The starting design was a 122-residue nanobody (VHH), modelled with its CDR3 lying along a strand of the target, a DUF1292 domain-containing protein from Clostridia.

Target sequence: MRQAEKTDEQIIRTEMCDAEGYRYTYDLLTRESRATASYRLPLYSVRVTLVTPEGKETTAELSDVFADPGRAILFFDHIRENLATPIDLPYIFEDEFHS

Starting nanobody: QVQLVESGGGSVQPGESLRLSCQASGRIFSLIAMAWYRQAPGKQRELVARIRSDGSTNYGDSAWGRFTISRDNTRNTVYLQMTSLNVEDTAVYYCNGLAPDPETPFTIRAYWGRGTQVTVSS

The predicted pose of the binder on its target:
Amino acid sequence: MRQAEKTDEQIIRTEMCDAEGYRYTYDLLTRESRATASYRLPLYSVRVTLVTPEGKETTAELSDVFADPGRAILFFDHIRENLATPIDLPYIFEDEFHS
Amino acid sequence: QVQLVESGGGSVQPGESLRLSCQASGRIFSLIAMAWYRQAPGKQRELVARIRSDGSTNYGDSAWGRFTISRDNTRNTVYLQMTSLNVEDTAVYYCNGLAPDPETPFTIRAYWGRGTQVTVSS
Repeated sequence: MRQAEKTDEQIIRTEMCDAEGYRYTYDLLTRESRATASYRLPLYSVRVTLVTPEGKETTAELSDVFADPGRAILFFDHIRENLATPIDLPYIFEDEFHS
Repeated sequence: QVQLVESGGGSVQPGESLRLSCQASGRIFSLIAMAWYRQAPGKQRELVARIRSDGSTNYGDSAWGRFTISRDNTRNTVYLQMTSLNVEDTAVYYCNGLAPDPETPFTIRAYWGRGTQVTVSS
């Protein structure tokens, strides 16, 4: 039986912020591609987790969307500085397409 | 899962044309956009062209009216037609695809090909 995928994702940066009873967690992640041995460029992801005062947790991620670490860090800082929520994440990313 | 395979790279002289192909397979109906990026030695990877599922396109500065992205839905293939190539177009060209994750709301996953080398030299 063939496995569909395997990942060795690593969190390389985490920022947390509490505001008005909500907890925001922002993660910057990296992994190497699982292609062939000749393709070893790292890929970067960003993740947003929000916990409500009632304890409800929501998480969203842009998986492997950045190949450039500088671009990934800039996006990570942008969403953290603006307290982006999981619902916001794909729309913020889509706005970057149009710039 | 989506797999992307580039082809059509090679060596050409300045002023010549080249057409790159990227064939998608797997869960291809989930793709909302496909794109070409490139990375020259010592430079950051940059967007060359993008095409969305509705057919709309946008181009990076490097394309400068010389490159055209197009799609053949019957072959699940996206093309980059490059014309008037110059030495600065020498790079590895990567195919990229974006898809919403079916199991996780508000999550978008990117898929990348292995890249194809384009070399422009006299």

Numbering runs sequentially along each chain and follows no antibody scheme. Binder I108 and A110 paired backbone to backbone with the target strand at E61 and S63. Binder F106 and L98 rested against the target's helical residues from P86 to F93, binder R52 formed a salt bridge with target E94, and framework residues R45 and W112 met target L41, L43 and A67.

All structures and binding effects here were computed, and none was measured. Each variant was made from, and compared with, the best design up to that point, called the parent sequence.

The first variant combined I32V, T104L and I108N. Binder I32 had no steady contact and T104 only grazed target T59, while I108 lay against target L62 and P90. The variant was predicted to bind far less strongly than the parent sequence, and no reliable pose emerged. A polar asparagine probably suited that hydrophobic site poorly, though the substitutions were not separated.

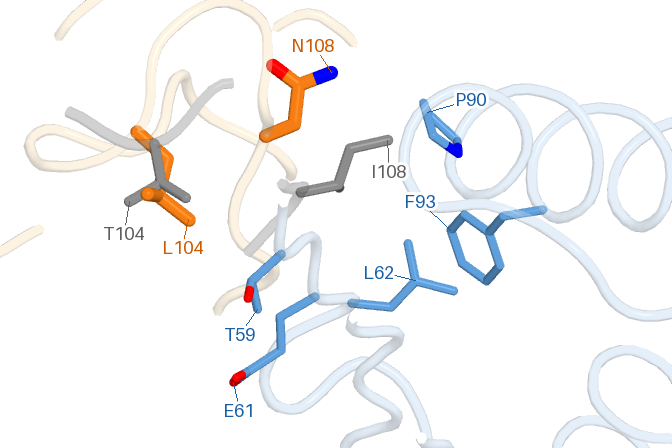
I108N and T104L overlaid on the parent pose near target T59, L62 and P90, with old side chains gray, new ones orange and target residues blue. These views use one predicted model apiece and draw its polar contacts as dashes; the text counts only contacts that most of the models share.

N58V, T107I and I108Y came next. Binder N58 had brushed target F97, T107 had hydrogen-bonded to the backbone of target E61, and I108 had met target L62 and P90. Against the parent sequence, the prediction was worse. V58 reached target F97 and Y108 kept the isoleucine's contacts, but I107 had no hydroxyl for the hydrogen bond. That loss or the ring's bulk may have been responsible.

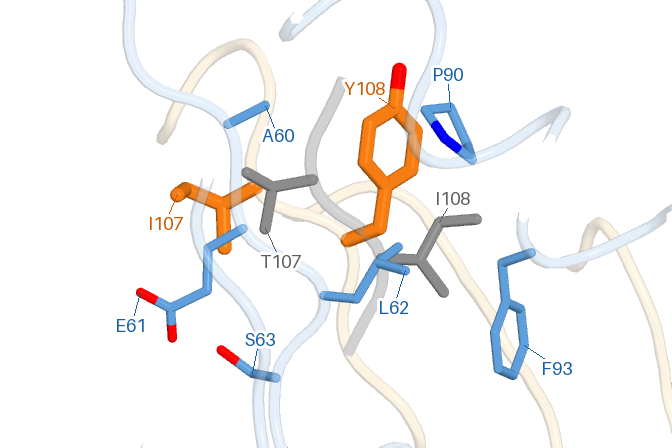
I108Y and T107I beside target E61, L62, S63 and P90.

R50I, L98F and I108F replaced binder residues that touched target F97, F93 and F97, and L62 and P90, respectively. According to the structural model, they greatly decreased binding. The complex could not be placed with confidence; the added rings may have crowded the interface.

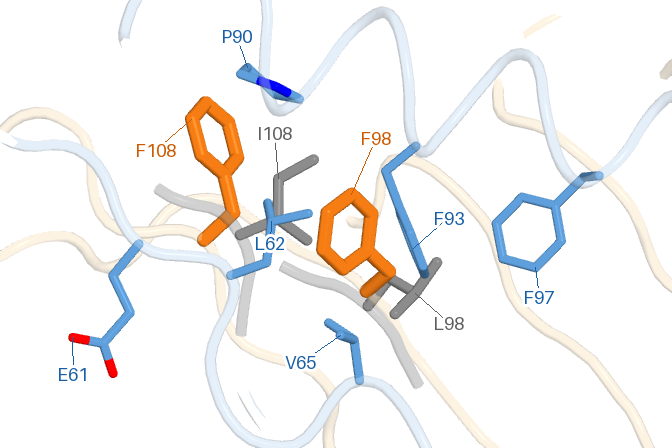
I108F and L98F among target L62, P90, F93 and F97.

I108F was then made alone, replacing the isoleucine beside target L62 and P90. This variant was expected to bind far less strongly than the parent sequence. F108 kept those contacts and the backbone pairing, but the pose shifted, pulling binder F106 off target P86 and P90 and binder L98 off target F97. The ring apparently fitted only at its neighbours' expense.

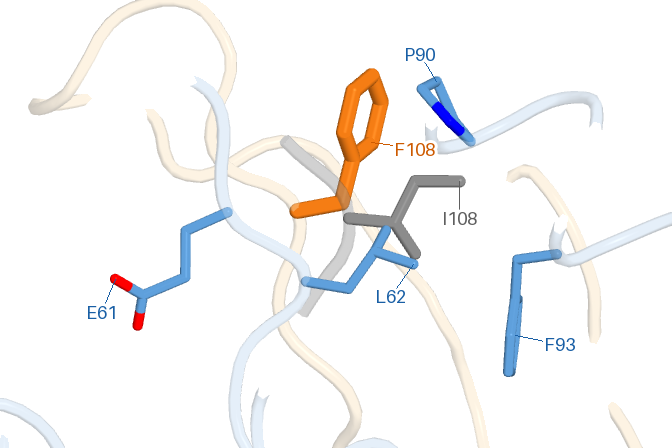
I108F with target E61, L62, P90 and F93.

R52Y, N58Y and A110R altered the salt bridge to target E94, the light touch on target F97 and the alanine against target V65. The computed result was far worse than for the parent sequence, with no dependable pose. Losing the charge pair and putting a long side chain against the strand were both plausible causes.

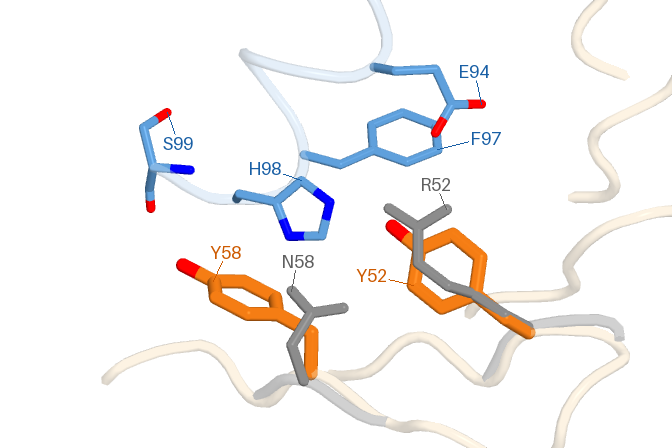
R52Y and N58Y overlaid on the parent pose near target E94, F97 and H98.

F106R replaced the binder ring that covered target P86, I87 and P90. In the model, it left binding about unchanged, and it was not kept. R106 lay along target T58, T59 and A60 and made a backbone hydrogen bond with target E61. These contacts may have offset the lost hydrophobic ones and the loss of binder T107's hydrogen bond.

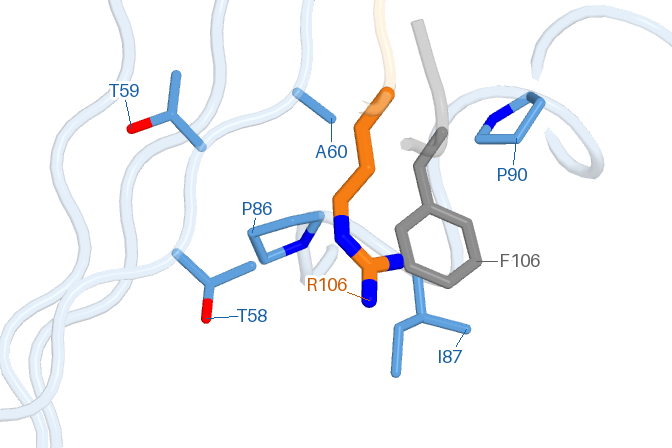
F106R with target T58 to A60, P86, I87 and P90.

R52D, L98A and A110Y changed the binder's partners for target E94, for F93 and F97, and for V65. Predicted binding was far weaker than that of the parent sequence, and the model found no convincing arrangement. Each substitution carried a possible cost: an acid facing an acid, less cover for the phenylalanines, and a large ring against the strand.

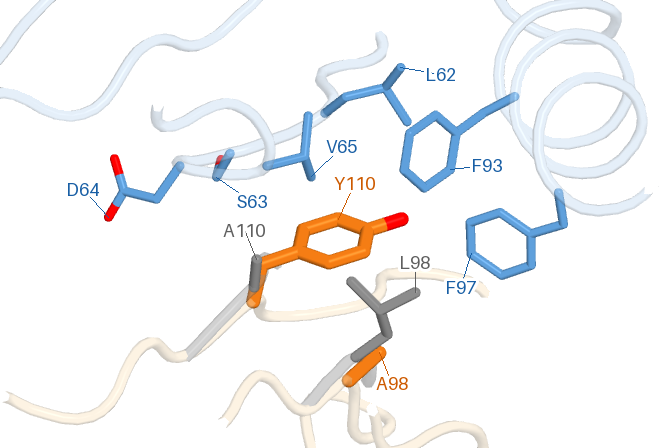
A110Y and L98A overlaid on the parent pose near target S63, V65, F93 and F97.

L98P replaced the leucine that met target F93 and F97. Compared with the parent sequence, it came out far worse in the prediction. P98 still touched both rings, but the pose moved and binder Q44 left target D68. Proline's constrained backbone may have distorted the base of CDR3.

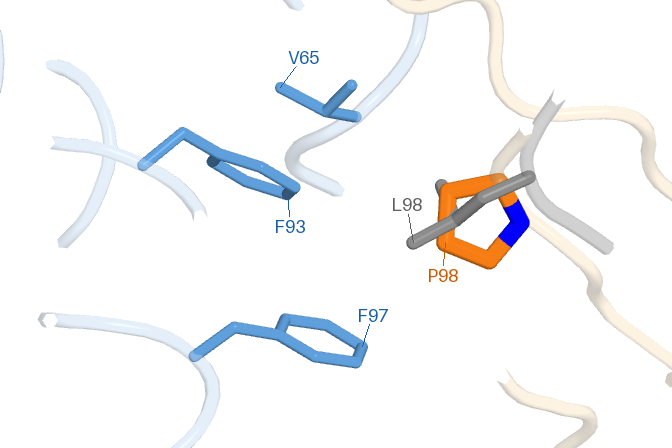
L98P facing target V65, F93 and F97.

R52Y, T107N and R109L replaced the binder residues contacting target E94, E61 and S63, respectively. According to the model, binding decreased sharply. No trustworthy pose was available to explain why, although removing two arginines near acidic target residues may have contributed.

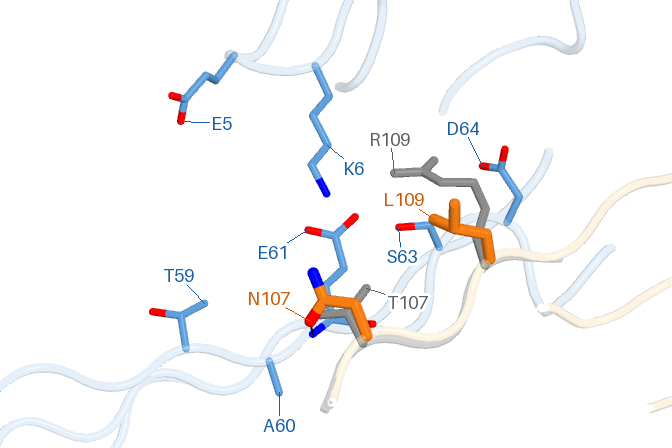
T107N and R109L near target T59, E61, S63 and D64.

I32V, R52F and I108N changed a binder residue without steady contact, the arginine paired with target E94, and the isoleucine against target L62 and P90. The variant was predicted to bind far less strongly than the parent sequence, and its placement was uncertain. As before, the lost charge pair or the polar residue at binder position 108 could have been the cause.

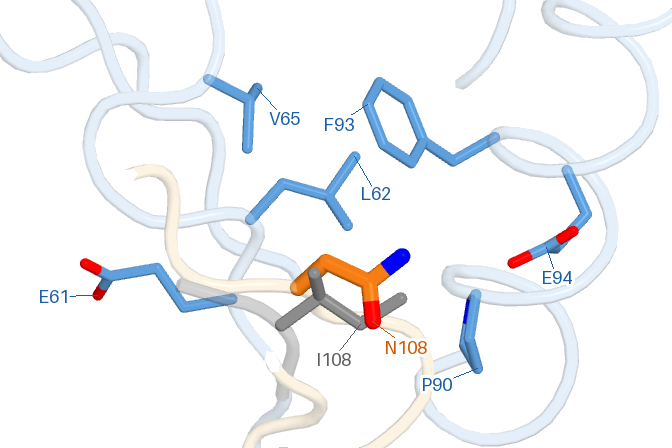
I108N overlaid on the parent pose near target L62, P90 and F93.

L98F, this time alone, enlarged the binder side chain against target F93 and F97. The computed outcome was worse than for the parent sequence. F98 kept both contacts and added target V65, but the pose shifted. The extra contact apparently did not make up for accommodating a ring.

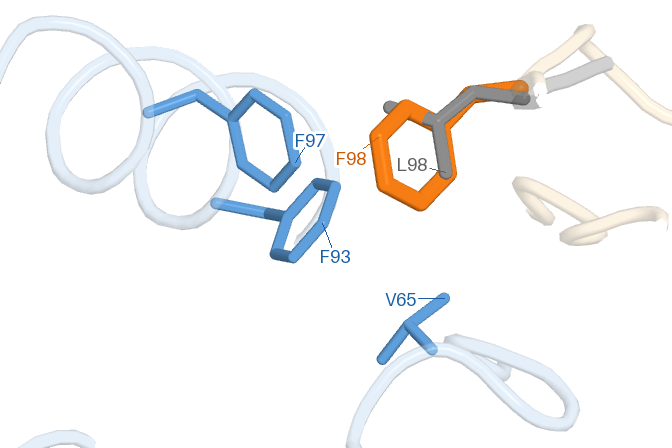
L98F against target V65, F93 and F97.

A110G removed the binder methyl group that touched target V65. According to the structural model, it greatly increased binding, and the variant became the parent sequence. G110 kept the backbone bond to target S63. Binder L98 now reached target V65, binder I108 reached target F93 and binder I32 met target E94, although binder Q44 left target D68. The methyl had probably kept the surfaces from settling together.

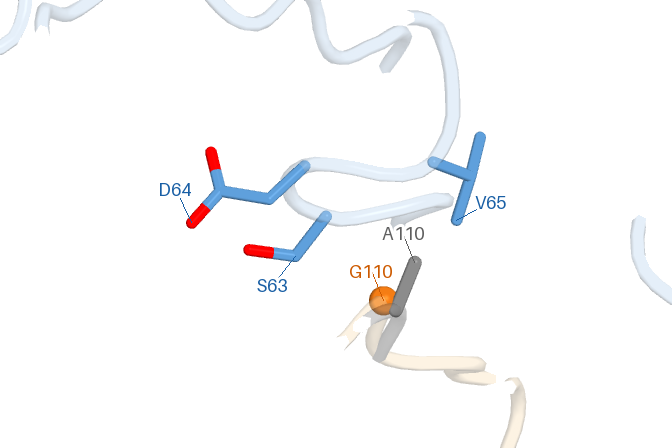
A110G beside target S63, D64 and V65.

L98E, P105T and T107A followed. Binder L98 had touched target V65, F93 and F97, P105 had skimmed target T59 and A60, and T107 had bonded to the backbone of target E61. Binding was expected to be far weaker than for the parent sequence. In a shifted pose, E98 hydrogen-bonded to target H98 but lost target V65 and F97 and sat near the like charge of target E94. A107 lost the threonine's hydrogen bond. An acid in a hydrophobic site was a likely contributor.

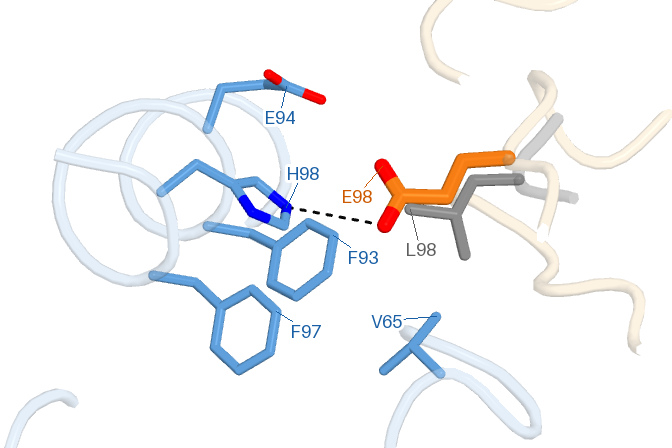
L98E among target V65, F93, E94, F97 and H98.

F29S, I32Y and P100R were made together. Of the old binder residues, only I32 had a steady contact, with target E94. The prediction was better than for the parent sequence, and all three substitutions were carried forward. Y32 hydrogen-bonded to target E94 and R100 formed a salt bridge with it, while S29 stayed clear of the target. Supplying the carboxylate with polar partners probably helped, but no substitution was tested alone.

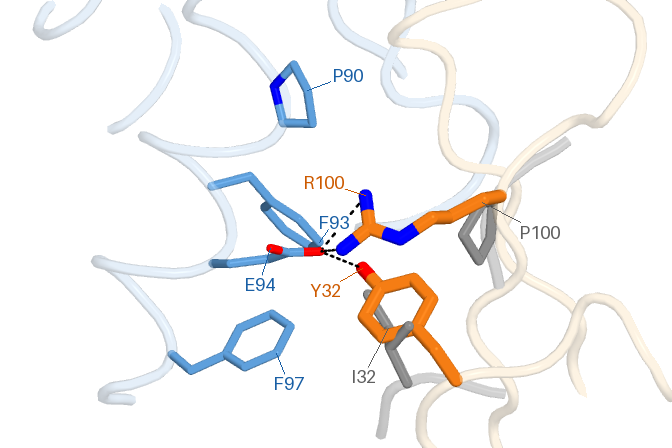
I32Y and P100R near target F93, E94 and F97.

G110D put a side chain on the binder glycine paired with target S63. In the model, binding decreased greatly and no credible pose remained. There was probably little room here, and the nearby target D64 may also have repelled the aspartate.

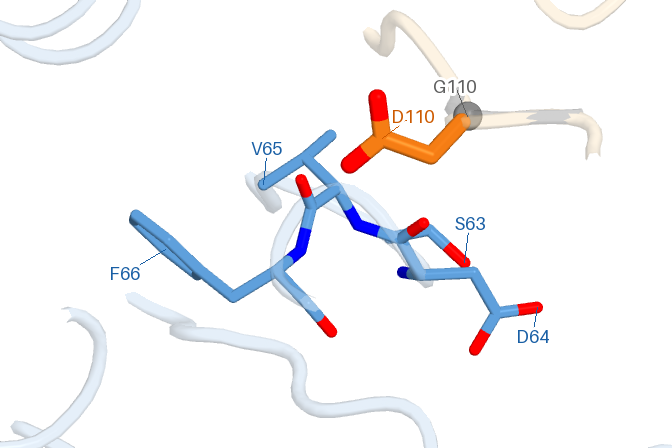
G110D overlaid on the parent pose near target S63, D64 and V65.

L98I, R100N and T107S changed the binder's contacts with target V65, F93 and F97, with E94, and with E61, respectively. The variant was predicted to bind less strongly than the parent sequence. S107 preserved the hydrogen bond, but I98 reached only target V65, and neither N100 nor binder Y32 held target E94. Both losses probably mattered.

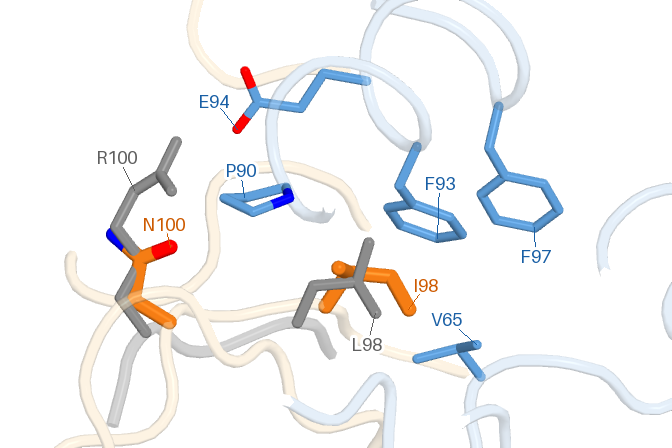
L98I and R100N near target V65, F93, E94 and F97.

R109N replaced a binder arginine that by now only brushed target S63 and V65. The computed result was equivalent to that of the parent sequence, which was retained. N109 made similarly faint contacts, also with target K6, suggesting that this side chain contributed little.

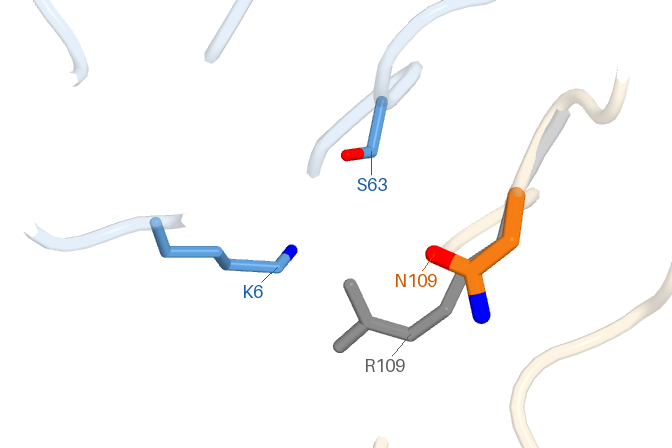
R109N near target K6 and S63.

Y32P, N58Q and R100Q replaced the binder tyrosine and arginine holding target E94 and the asparagine grazing target F97. According to the model, they decreased binding. Q58 remained peripheral, and neither P32 nor Q100 kept a steady contact. This again suggested that engaging target E94 was useful.

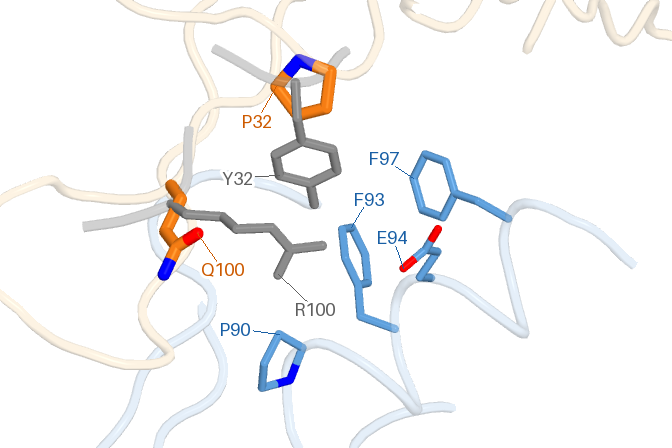
Y32P and R100Q near target F93, E94 and F97.

R100L, I108V and G110L changed the binder residues at target E94, at L62, P90 and F93, and at S63. Predicted binding was far weaker than for the parent sequence. The nanobody took a different pose: L100 made no steady contact, V108 missed target F93, and L110 touched target V65 but lost the backbone bond to S63. Bulk at binder position 110 may have disrupted the pairing, alongside the loss of the salt bridge.

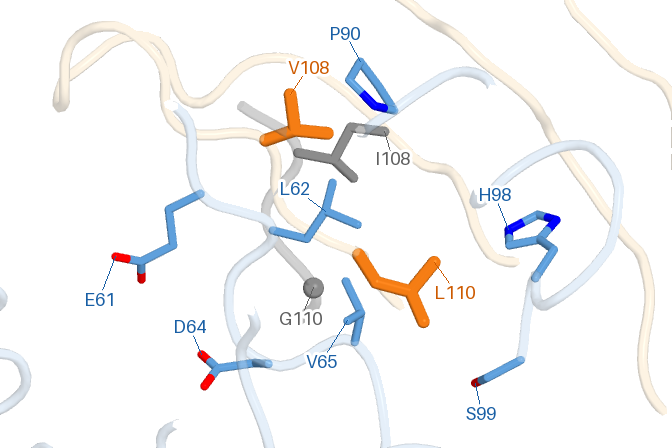
I108V and G110L near target E61, L62, V65 and P90.

The best design overall carried F29S, I32Y, P100R and A110G. It was predicted to bind far better than the starting design, with a confidently modelled interface.

Final nanobody: QVQLVESGGGSVQPGESLRLSCQASGRISSLYAMAWYRQAPGKQRELVARIRSDGSTNYGDSAWGRFTISRDNTRNTVYLQMTSLNVEDTAVYYCNGLARDPETPFTIRGYWGRGTQVTVSS

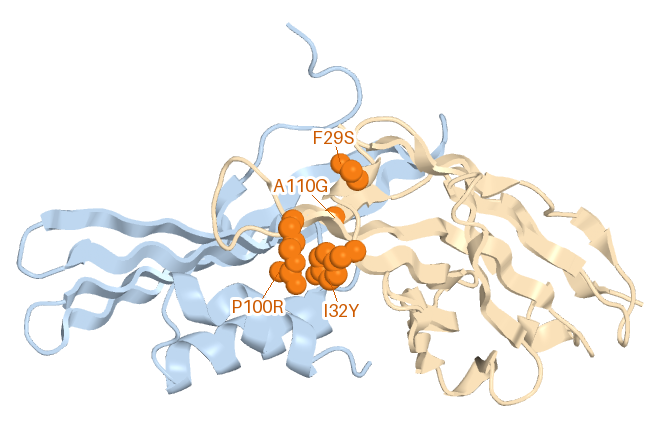
The whole final complex, with the target pale blue, the binder pale orange and side chains that differ from the start as orange spheres.

The predictions favored a CDR3 paired closely with the target strand at E61 and S63, with glycine at binder position 110 and a hydroxyl at 107 to bond to the target backbone. The hydrophobic surface of target L62, V65, P90, F93 and F97 was best served by medium aliphatic side chains, binder L98 and I108. Target E94 appeared to favor a hydrogen-bond donor and a positive charge, supplied together by binder Y32 and R100. Binder R45, R50, R52 and W112 completed the interface, while positions 106 and 109 each tolerated a different side chain.

The predictions argued against larger residues at binder position 110, aromatic rings at 98 or 108, and proline at 98. Variants that placed an acid near target E94, put asparagine at binder position 108 or replaced binder R52 also fared poorly, although those changes were only seen in combination with others.